A tyrosine on a helix of the target, a protein-tyrosine-phosphatase from Ruminococcus, stood out in this site: the starting minibinder both packed against it and hydrogen-bonded to it. All structures and binding outcomes here were computed, and none was measured.

Target sequence: MRTEYHCHILPGIDDGAHNPEMSLEMLEMMRMQGIERVVATPHFYAHREKSVEDFLEKRKNAYNRIKENKFIKNIILGAEVAIEHGISEMKDIEKLVIMGTNLIMLELPYRSYEKWISEEIYNISAEYNLKVIIAHVHRYFEYYSSSEIERILSIKPVFQVNNEAFENRKEKRFIKNLINEEKEIVFGSDAHNLTSRKPNWDLLQKKVDVSIIETSDKMLERYANYMAVKV

Starting binder: QRSEFERRDARFFQKLRGELRAKMSGMSEAEREEFLARFVEENPREARRLLYVLQQDGNPEKARQFARAIGVDPRRLLELLQQAR

Modelled complex:
């Protein structure tokens, strides 16, 4: 089941789709590009939210406005969780997983690295036994050194890759290295609108072997009721 | 070469293993399982973190080592830890 892992299709909840009509047009584009299942990942900014519970209610209400759409029925609710000071200790933060899994998508700050960033990521992963997805992992090289990225990646995350990254020579090389190292990768458009940040799965399907995309498609099932070891 | 986080995980493993082994000394296998169930109920953060450490890299050896040290079946250990709230 071809899966979109990163998009902003829920109406009126973030800087993505403004209303249900825009959401439906984005879903239509995704369907026409072969997408069968969507993980909706609205932005979660802890400093802007009353509580995780309040965000989850707003997310549910936004989903209800588009759940009866005729284009893509399989919409799974998640979040793009911005890393902020103290986020790992926020009440109910573990409920921001992609529903039905122990996967949580984290967005790193677009600023100079500080040690607290990796500590928050580690604490979310270790204190809640969650598998971290690093959103658009290829974007952080302008902000973080190689050693700083390696420290973050030592928690062994799933790597979320935006489809347009294959149009950038340096980002493409990084992603090809992840593939060669057999890292866990999921793909997404990071779609926000119908124009400059539109659904773009046609880019990916021409650039990447279908077997790699199929491995991404299976990631939700891999982390549903996950037990990494058998004794 | 192990990262800082991997070293931190190793220290947590060693510390908790020693603490549970000491507290469970002299118990029967049934008593140890009951103690673990209560530990998990009363200490969900530590239980979740232990499960995280035992599951790293898909290698069952840490789970077996921990279970042996505290005198419980390793499958039962993992089942109890998964019950953490």
């Amino acid at each position: 089941m071809r899966t979109e892992y990163h998009c902003h299709i829920l109406p009126g909840i973030d800087d993505g789709a403004h209303n249900p009509e825009m959401s439906l047009e984005m879903l239509e584009m995704m369907r026409m590009q072969g997408i069968e299942r969507v993980v909706a990942t609205p932005h979660f900014y802890a400093h802007r939210e009353k509580s995780v519970e309040d965000f989850l209610e707003k997310r549910k209400n936004a989903y209800n406005r588009i759940k009866e759409n005729k284009f893509i029925k399989n919409i799974i609710l998640g979040a793009e969780v911005a890393i902020e000071h103290g986020i790992s200790e926020m009440k109910d933060i573990e409920k921001l997983v992609i529903m039905g899994t122990n996967l949580i998508m984290l967005e790193l700050p677009y600023r100079s690295y500080e040690k607290w960033i990796s500590e928050e990521i580690y604490n979310i992963s270790a204190e809640y036994n969650l598998k971290v997805i690093i959103a658009h992992v290829h974007r952080y090289f302008e902000y973080y050194s190689s050693s700083e990225i390696e420290r973050i990646l030592s928690i062994k995350p799933v790597f979320q890759v935006n489809n347009e990254a294959f149009e950038n020579r340096k980002e493409k090389r990084f992603i090809k290295n992840l593939i060669n190292e057999e890292k866990e990768i999921v793909f997404g458009s990071d779609a926000h609108n119908l124009t400059s940040r539109k659904p773009n799965w046609d880019l990916l399907q021409k650039k990447v072997d279908v077997s790699i995309i199929e491995t991404s498609d299976k990631m939700l099932e891999r982390y549903a009721n996950y037990m990494a070891v058998k004794v | 070469q192990r990262s800082e986080f991997e070293r931190r995980d190793a220290r947590f493993f060693q510390k908790l293993r020693g603490e549970l082994r000491a507290k469970m000394s002299g118990m029967s296998e049934a008593e140890r399982e009951e103690f673990l169930a209560r530990f998990v109920e009363e200490n969900p953060r530590e239980a979740r973190r232990l499960l995280y450490v035992l599951q790293q890299d898909g290698n069952p050896e840490k789970a077996r080592q921990f279970a042996r040290a505290i005198g419980v079946d390793p499958r039962r250990l993992l089942e109890l830890l998964q019950q953490a709230r």

The binder had 85 residues, so every residue numbered above 100 belongs to the target. The tyrosine, Y122, was surrounded by F5, R8 and D9 from binder helix 1 and R49 from helix 3. Nearby, the target's K115, E119, R151 and K156 formed salt bridges with the binder. Helix 3 also covered target residues S125 to N129, while helix 5 lay against the largely hydrophobic tail, M227 to V231.

The first candidate swapped S to D at position 3, E to Y at position 4, F to Y at position 5 and Y to R at position 52. It was predicted to bind far worse than the start. E4 had paired with target K115 and R151, F5 had nestled among S118, Y122, R151 and I155, and Y52 had covered S125, A126 and N129. No reliable complex emerged, and no single swap could be blamed.

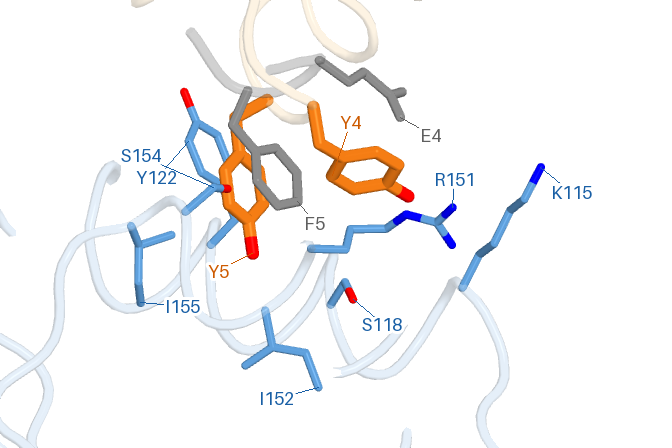
F to Y at position 5 and E to Y at position 4 near target K115, Y122 and R151, with old side chains gray, new ones orange and target residues blue. The close-ups each come from a single predicted structure, whose polar contacts are dashed; the text follows the consensus of the predictions, so the two can differ.

Next came E to Y at position 6, D to V at position 9 and P to F at position 60. Predicted affinity was much lower, with no dependable placement. Losing the carboxylates that had bridged to target K156 and hydrogen-bonded to Y122 was a plausible cause, as loop residue P60 had only grazed the tail.

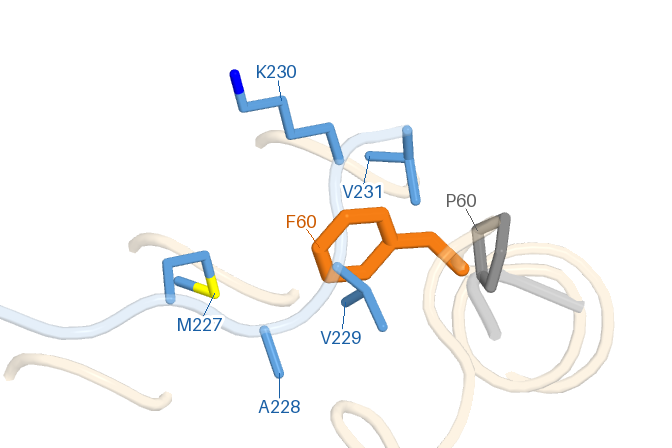
P to F at position 60, overlaid on the earlier pose beside target M227 to V231.

Swapping L to F at position 54, R to N at position 75 and L to F at position 78 was predicted to be neutral, so the start remained the current lead. None of the new side chains held a steady target contact. L78's packing against M227 and V231 thus appeared dispensable in this setting.

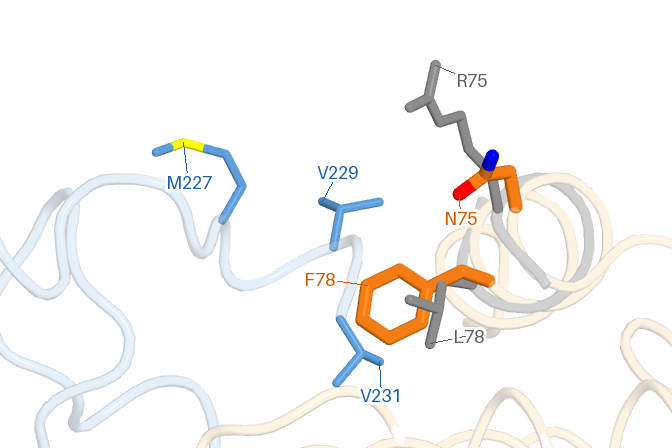
L to F at position 78 and R to N at position 75 near target M227, V229 and V231.

Another candidate combined Q to D at position 55, G to P at position 58 and A to V at position 63. Predicted affinity hardly moved, and it was set aside. D55 and P58 hydrogen-bonded to the tail's backbone, and V63 met V229 and V231. These gains may have been offset by losing Q55's hydrogen bond to N129 and P74's contact with V231.

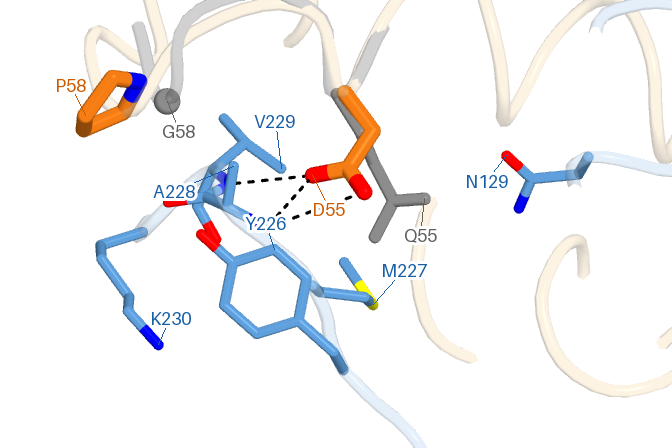
Q to D at position 55 and G to P at position 58 near target N129 and Y226 to K230.

The swaps E to D at position 4, R to V at position 8 and D to R at position 57 were predicted to be strongly deleterious. Each original residue had formed a salt bridge, R8 with target E119. Valine could not replace that charge, and R57 may have repelled its predecessor's partner, K156, though no trustworthy pose was available to check.

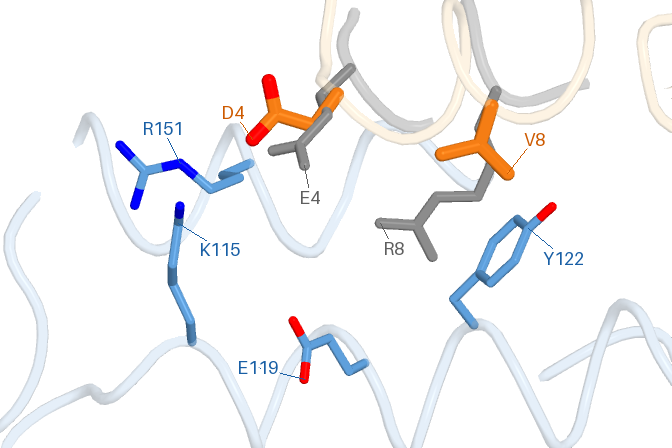
E to D at position 4 and R to V at position 8 near target K115, E119, Y122 and R151.

R to L at position 48, G to P at position 58 and Q to E at position 65 were together predicted to boost binding, and this candidate became the current lead. In helix 3, R48 had touched target Y128 and hydrogen-bonded to the E127 backbone. L48 rested on Y128 and N129, while binder R45 gained contact with E127 and Y128, and P60 with V231. Since P58 and E65 made no lasting contact, repacking around the compact, nonpolar leucine was the likeliest explanation, although it was not tested alone.

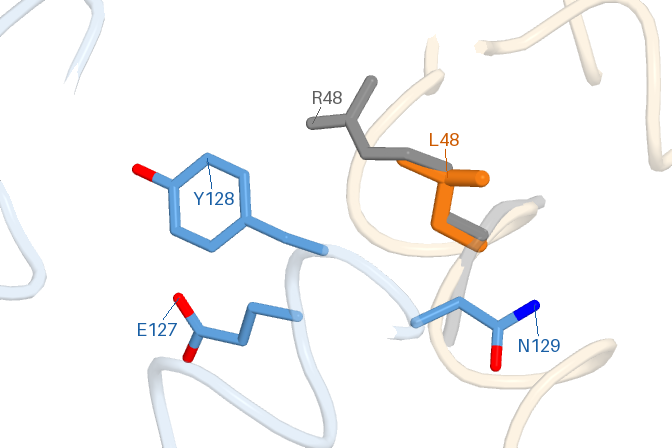
R to L at position 48 beside target E127, Y128 and N129.

That lead then received R to Y at position 45, L to N at position 48, L to R at position 51 and P to Y at position 74. The result was far inferior by the score and could not be placed reliably. The swaps probably disturbed the new packing on target E127 to N129, and perhaps P74's contact with V231.

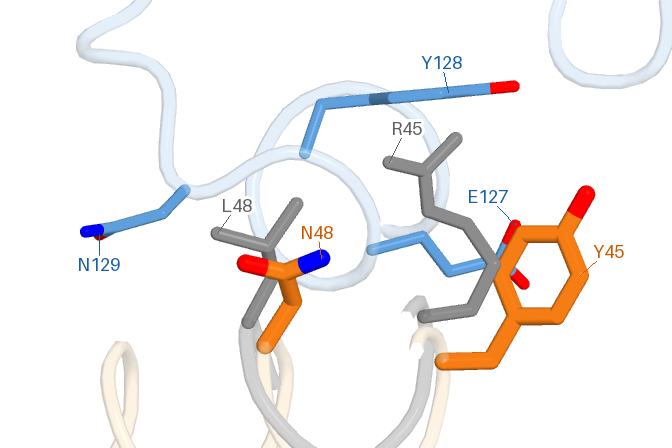
L to N at position 48 and R to Y at position 45 beside target E127 to N129.

With S to V at position 3, R to Y at position 8 and Q to K at position 55, predicted affinity fell sharply. No convincing complex formed. Tyrosine could not reproduce R8's salt bridge to target E119, and lysine may have been a poor substitute for the amide that had bonded to N129.

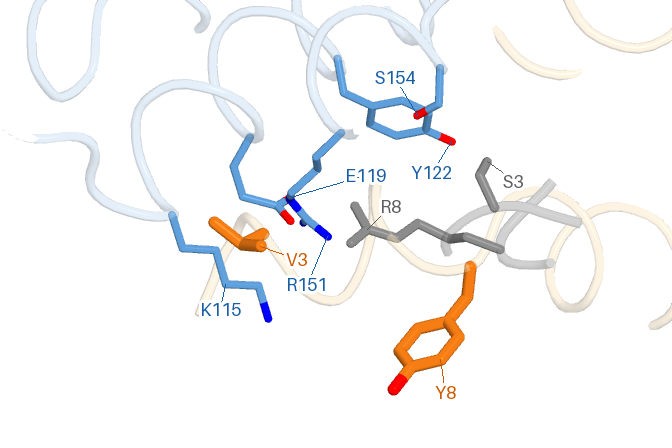
R to Y at position 8 and S to V at position 3, overlaid on the earlier pose near target E119, Y122 and S154.

The following candidate carried R to Q at position 8, Q to A at position 55 and Q to G at position 56. It was predicted to bind much worse, in no well-defined orientation. Glutamine lacked the charge to pair with target E119, and alanine had no side-chain group to bond with N129. Q56 had only brushed K156, but glycine might have loosened helix 3.

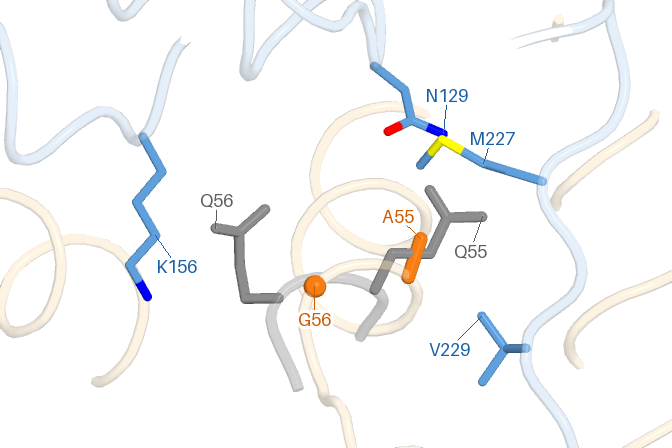
Q to A at position 55 and Q to G at position 56, overlaid on the earlier pose near target N129, K156 and V229.

Q to N at position 55 was then combined with P to G at position 60, K to L at position 62 and R to Q at position 75. Predicted affinity was higher, making this the current lead. The shorter amide of N55 kept the hydrogen bond to target N129, packed against Y226 and A228, and bonded to the backbone of A228 and V229. P58 gained a backbone hydrogen bond with K230, although position 60 lost most of its packing and E4 its bridge to K115. Q75 still touched V231, and L62 had no steady partner. The earlier D55 had gripped the tail without bonding to N129, so holding both may have mattered, but the accompanying swaps differed.

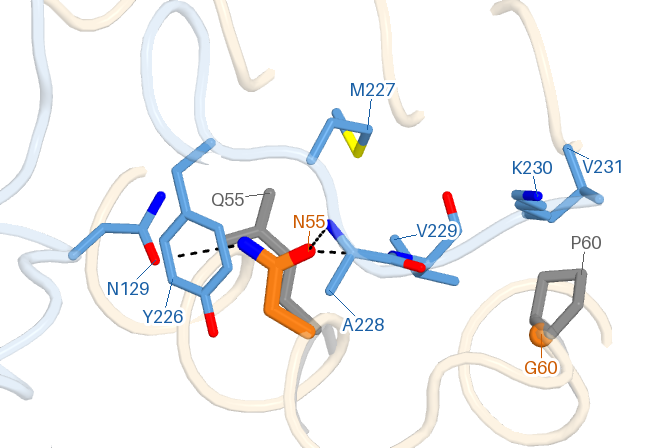
Q to N at position 55 and P to G at position 60 near target N129 and Y226 to V231.

On this background, R to G at position 21, L to V at position 50, L to M at position 54 and Q to A at position 75 were predicted to be neutral and were not kept. Positions 21 and 50 lay outside the interface, and 54 at its edge. Alanine gave up most of Q75's contact with target V231, apparently at little cost.

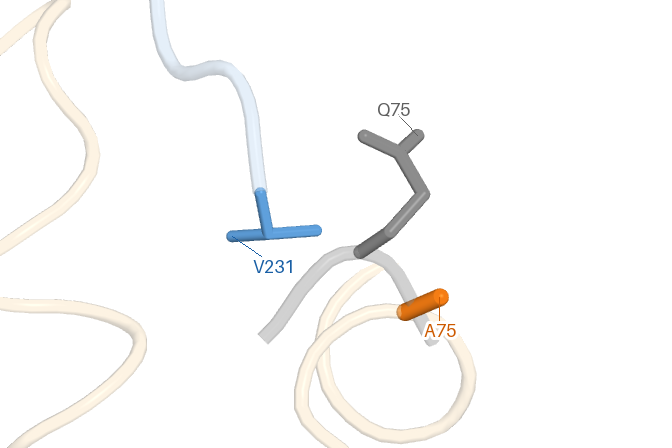
Q to A at position 75 beside target V231.

A candidate with L to A at position 51, Y to R at position 52, G to P at position 60 and Q to R at position 82 was markedly inferior by the score. L51 and Y52 had both leaned on target N129, and L51 and Q82 on M227. Trading that packing for a small side chain and added positive charge may explain why no credible pose remained.

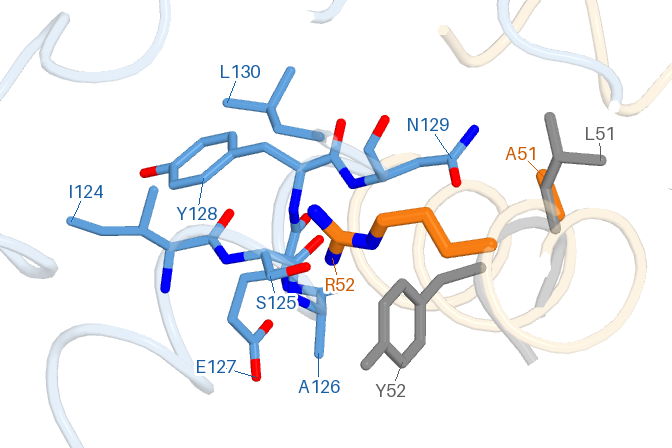
Y to R at position 52 and L to A at position 51, overlaid on the earlier pose along target I124 to L130.

Y to F at position 52, Q to Y at position 56 and Q to R at position 82 were predicted to diminish binding greatly. The modelled binder shifted: F52 met target Y110, R111, Y140 and Y143, Y56 met S112, and position 82 lost M227. The hydroxyl of Y52 might have mattered, but its earlier packing contacts did not explain the move.

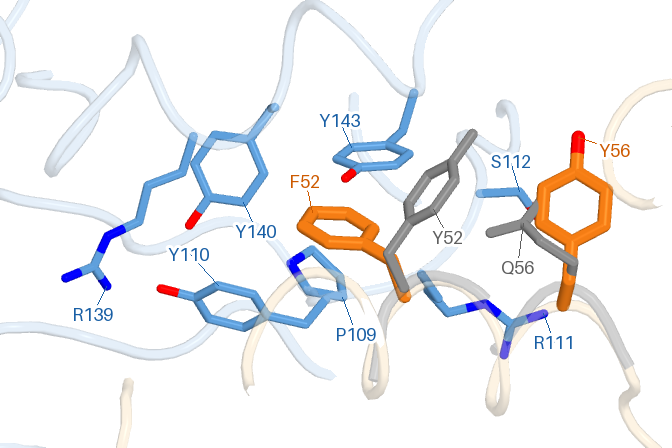
Y to F at position 52 and Q to Y at position 56 near target Y110, S112, Y140 and Y143, with the old binder overlaid on the new pose.

After swaps of R to L at position 8, N to F at position 55 and P to G at position 58, the design was predicted to bind far worse. Its placement became uncertain. The hydrophobic replacements could supply neither R8's bridge to target E119 nor N55's hydrogen bonds, and glycine may have slackened the loop that bonded to K230.

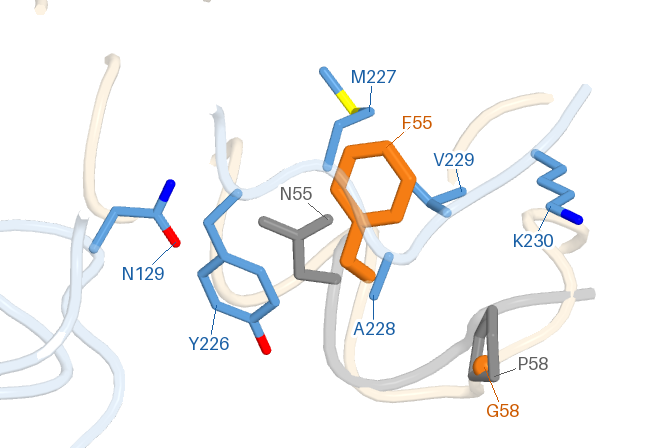
N to F at position 55 and P to G at position 58, overlaid on the earlier pose near target N129 and Y226 to K230.

Another set comprised L to Y at position 48, Y to L at position 52, N to W at position 55 and Q to M at position 82. It was predicted to be highly deleterious and gave no reliable complex. L48, Y52 and N55 had converged on target N129, where larger rings at 48 and 55 plausibly caused crowding while sacrificing the amide's bonds.

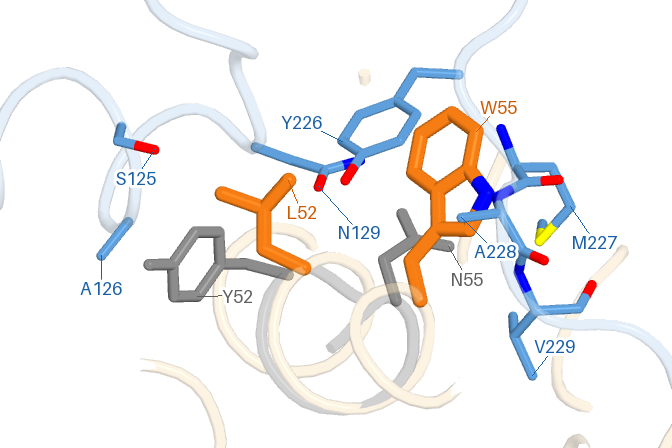
N to W at position 55 and Y to L at position 52, overlaid on the earlier pose near target S125, A126, N129 and A228.

For R to H at position 8, D to W at position 9 and Y to Q at position 52, predicted affinity was far lower. R8 and D9 had both engaged target Y122, and Y52 had covered nearby S125 and A126. Weakening the hold of helices 1 and 3 together could account for the lack of a settled pose.

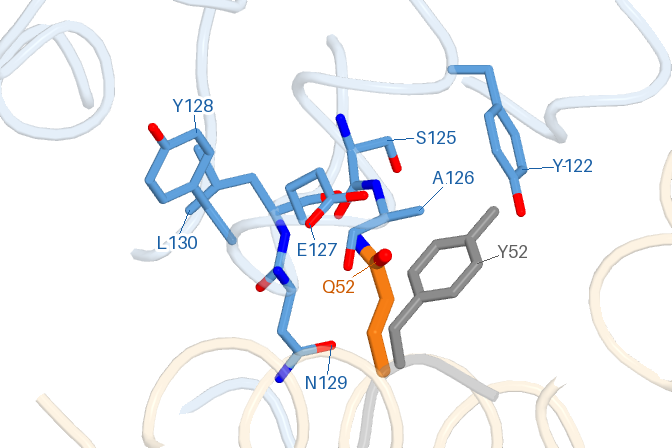
Y to Q at position 52, overlaid on the earlier pose near target Y122, S125, A126 and N129.

R to L at position 8, L to T at position 48, L to A at position 54 and R to Q at position 64 gave a candidate greatly inferior by the score, with no dependable binding mode. L54 and R64 had only skimmed the tail, so the likelier losses were R8's bridge to target E119 and L48's packing on Y128 and N129.

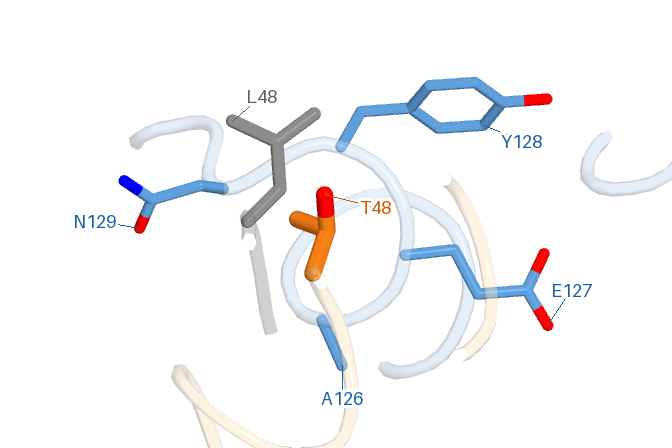
L to T at position 48 beside target A126 to N129.

The best design overall was therefore the lead carrying L48, N55, P58, G60, L62, E65 and Q75. It was predicted to bind far better than the start, through a confidently modelled interface.

Final binder: QRSEFERRDARFFQKLRGELRAKMSGMSEAEREEFLARFVEENPREALRLLYVLNQDPNGELAREFARAIGVDPQRLLELLQQAR

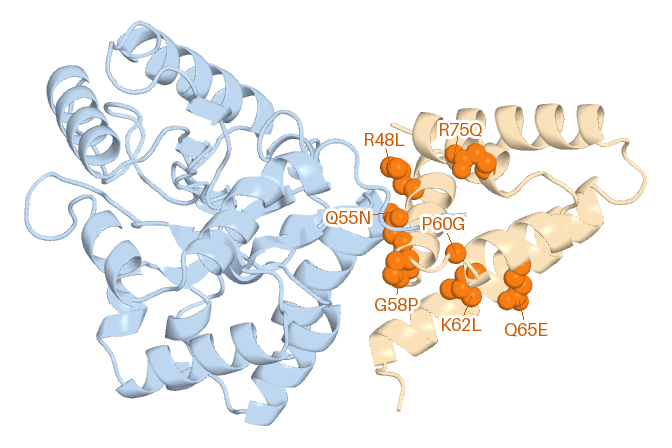
The final complex, with the target pale blue, the binder pale orange and side chains that differ from the start as orange spheres.

The predictions favored a binder that enclosed target Y122, with an aromatic F5, hydrogen-bonding D9 and R49, and an R8 that also paired with E119. Complementary charges flanked this patch, binder E6 facing K156 and R45 facing E127. Along helix 3, the preferred side chains were leucines at 48 and 51, tyrosine at 52 and a short amide at 55 that linked target N129 to the tail's backbone, with P58 bonding to K230. Helix 5's contacts with the tail appeared more forgiving at 75 and 78.

The predictions argued against removing helix 1's charged contacts, replacing Y52, or placing small polar residues at 48 or bulky ones at 55. Every candidate that altered R8 or Y52 fared far worse, although swaps always came in groups, so each position's share remained an inference.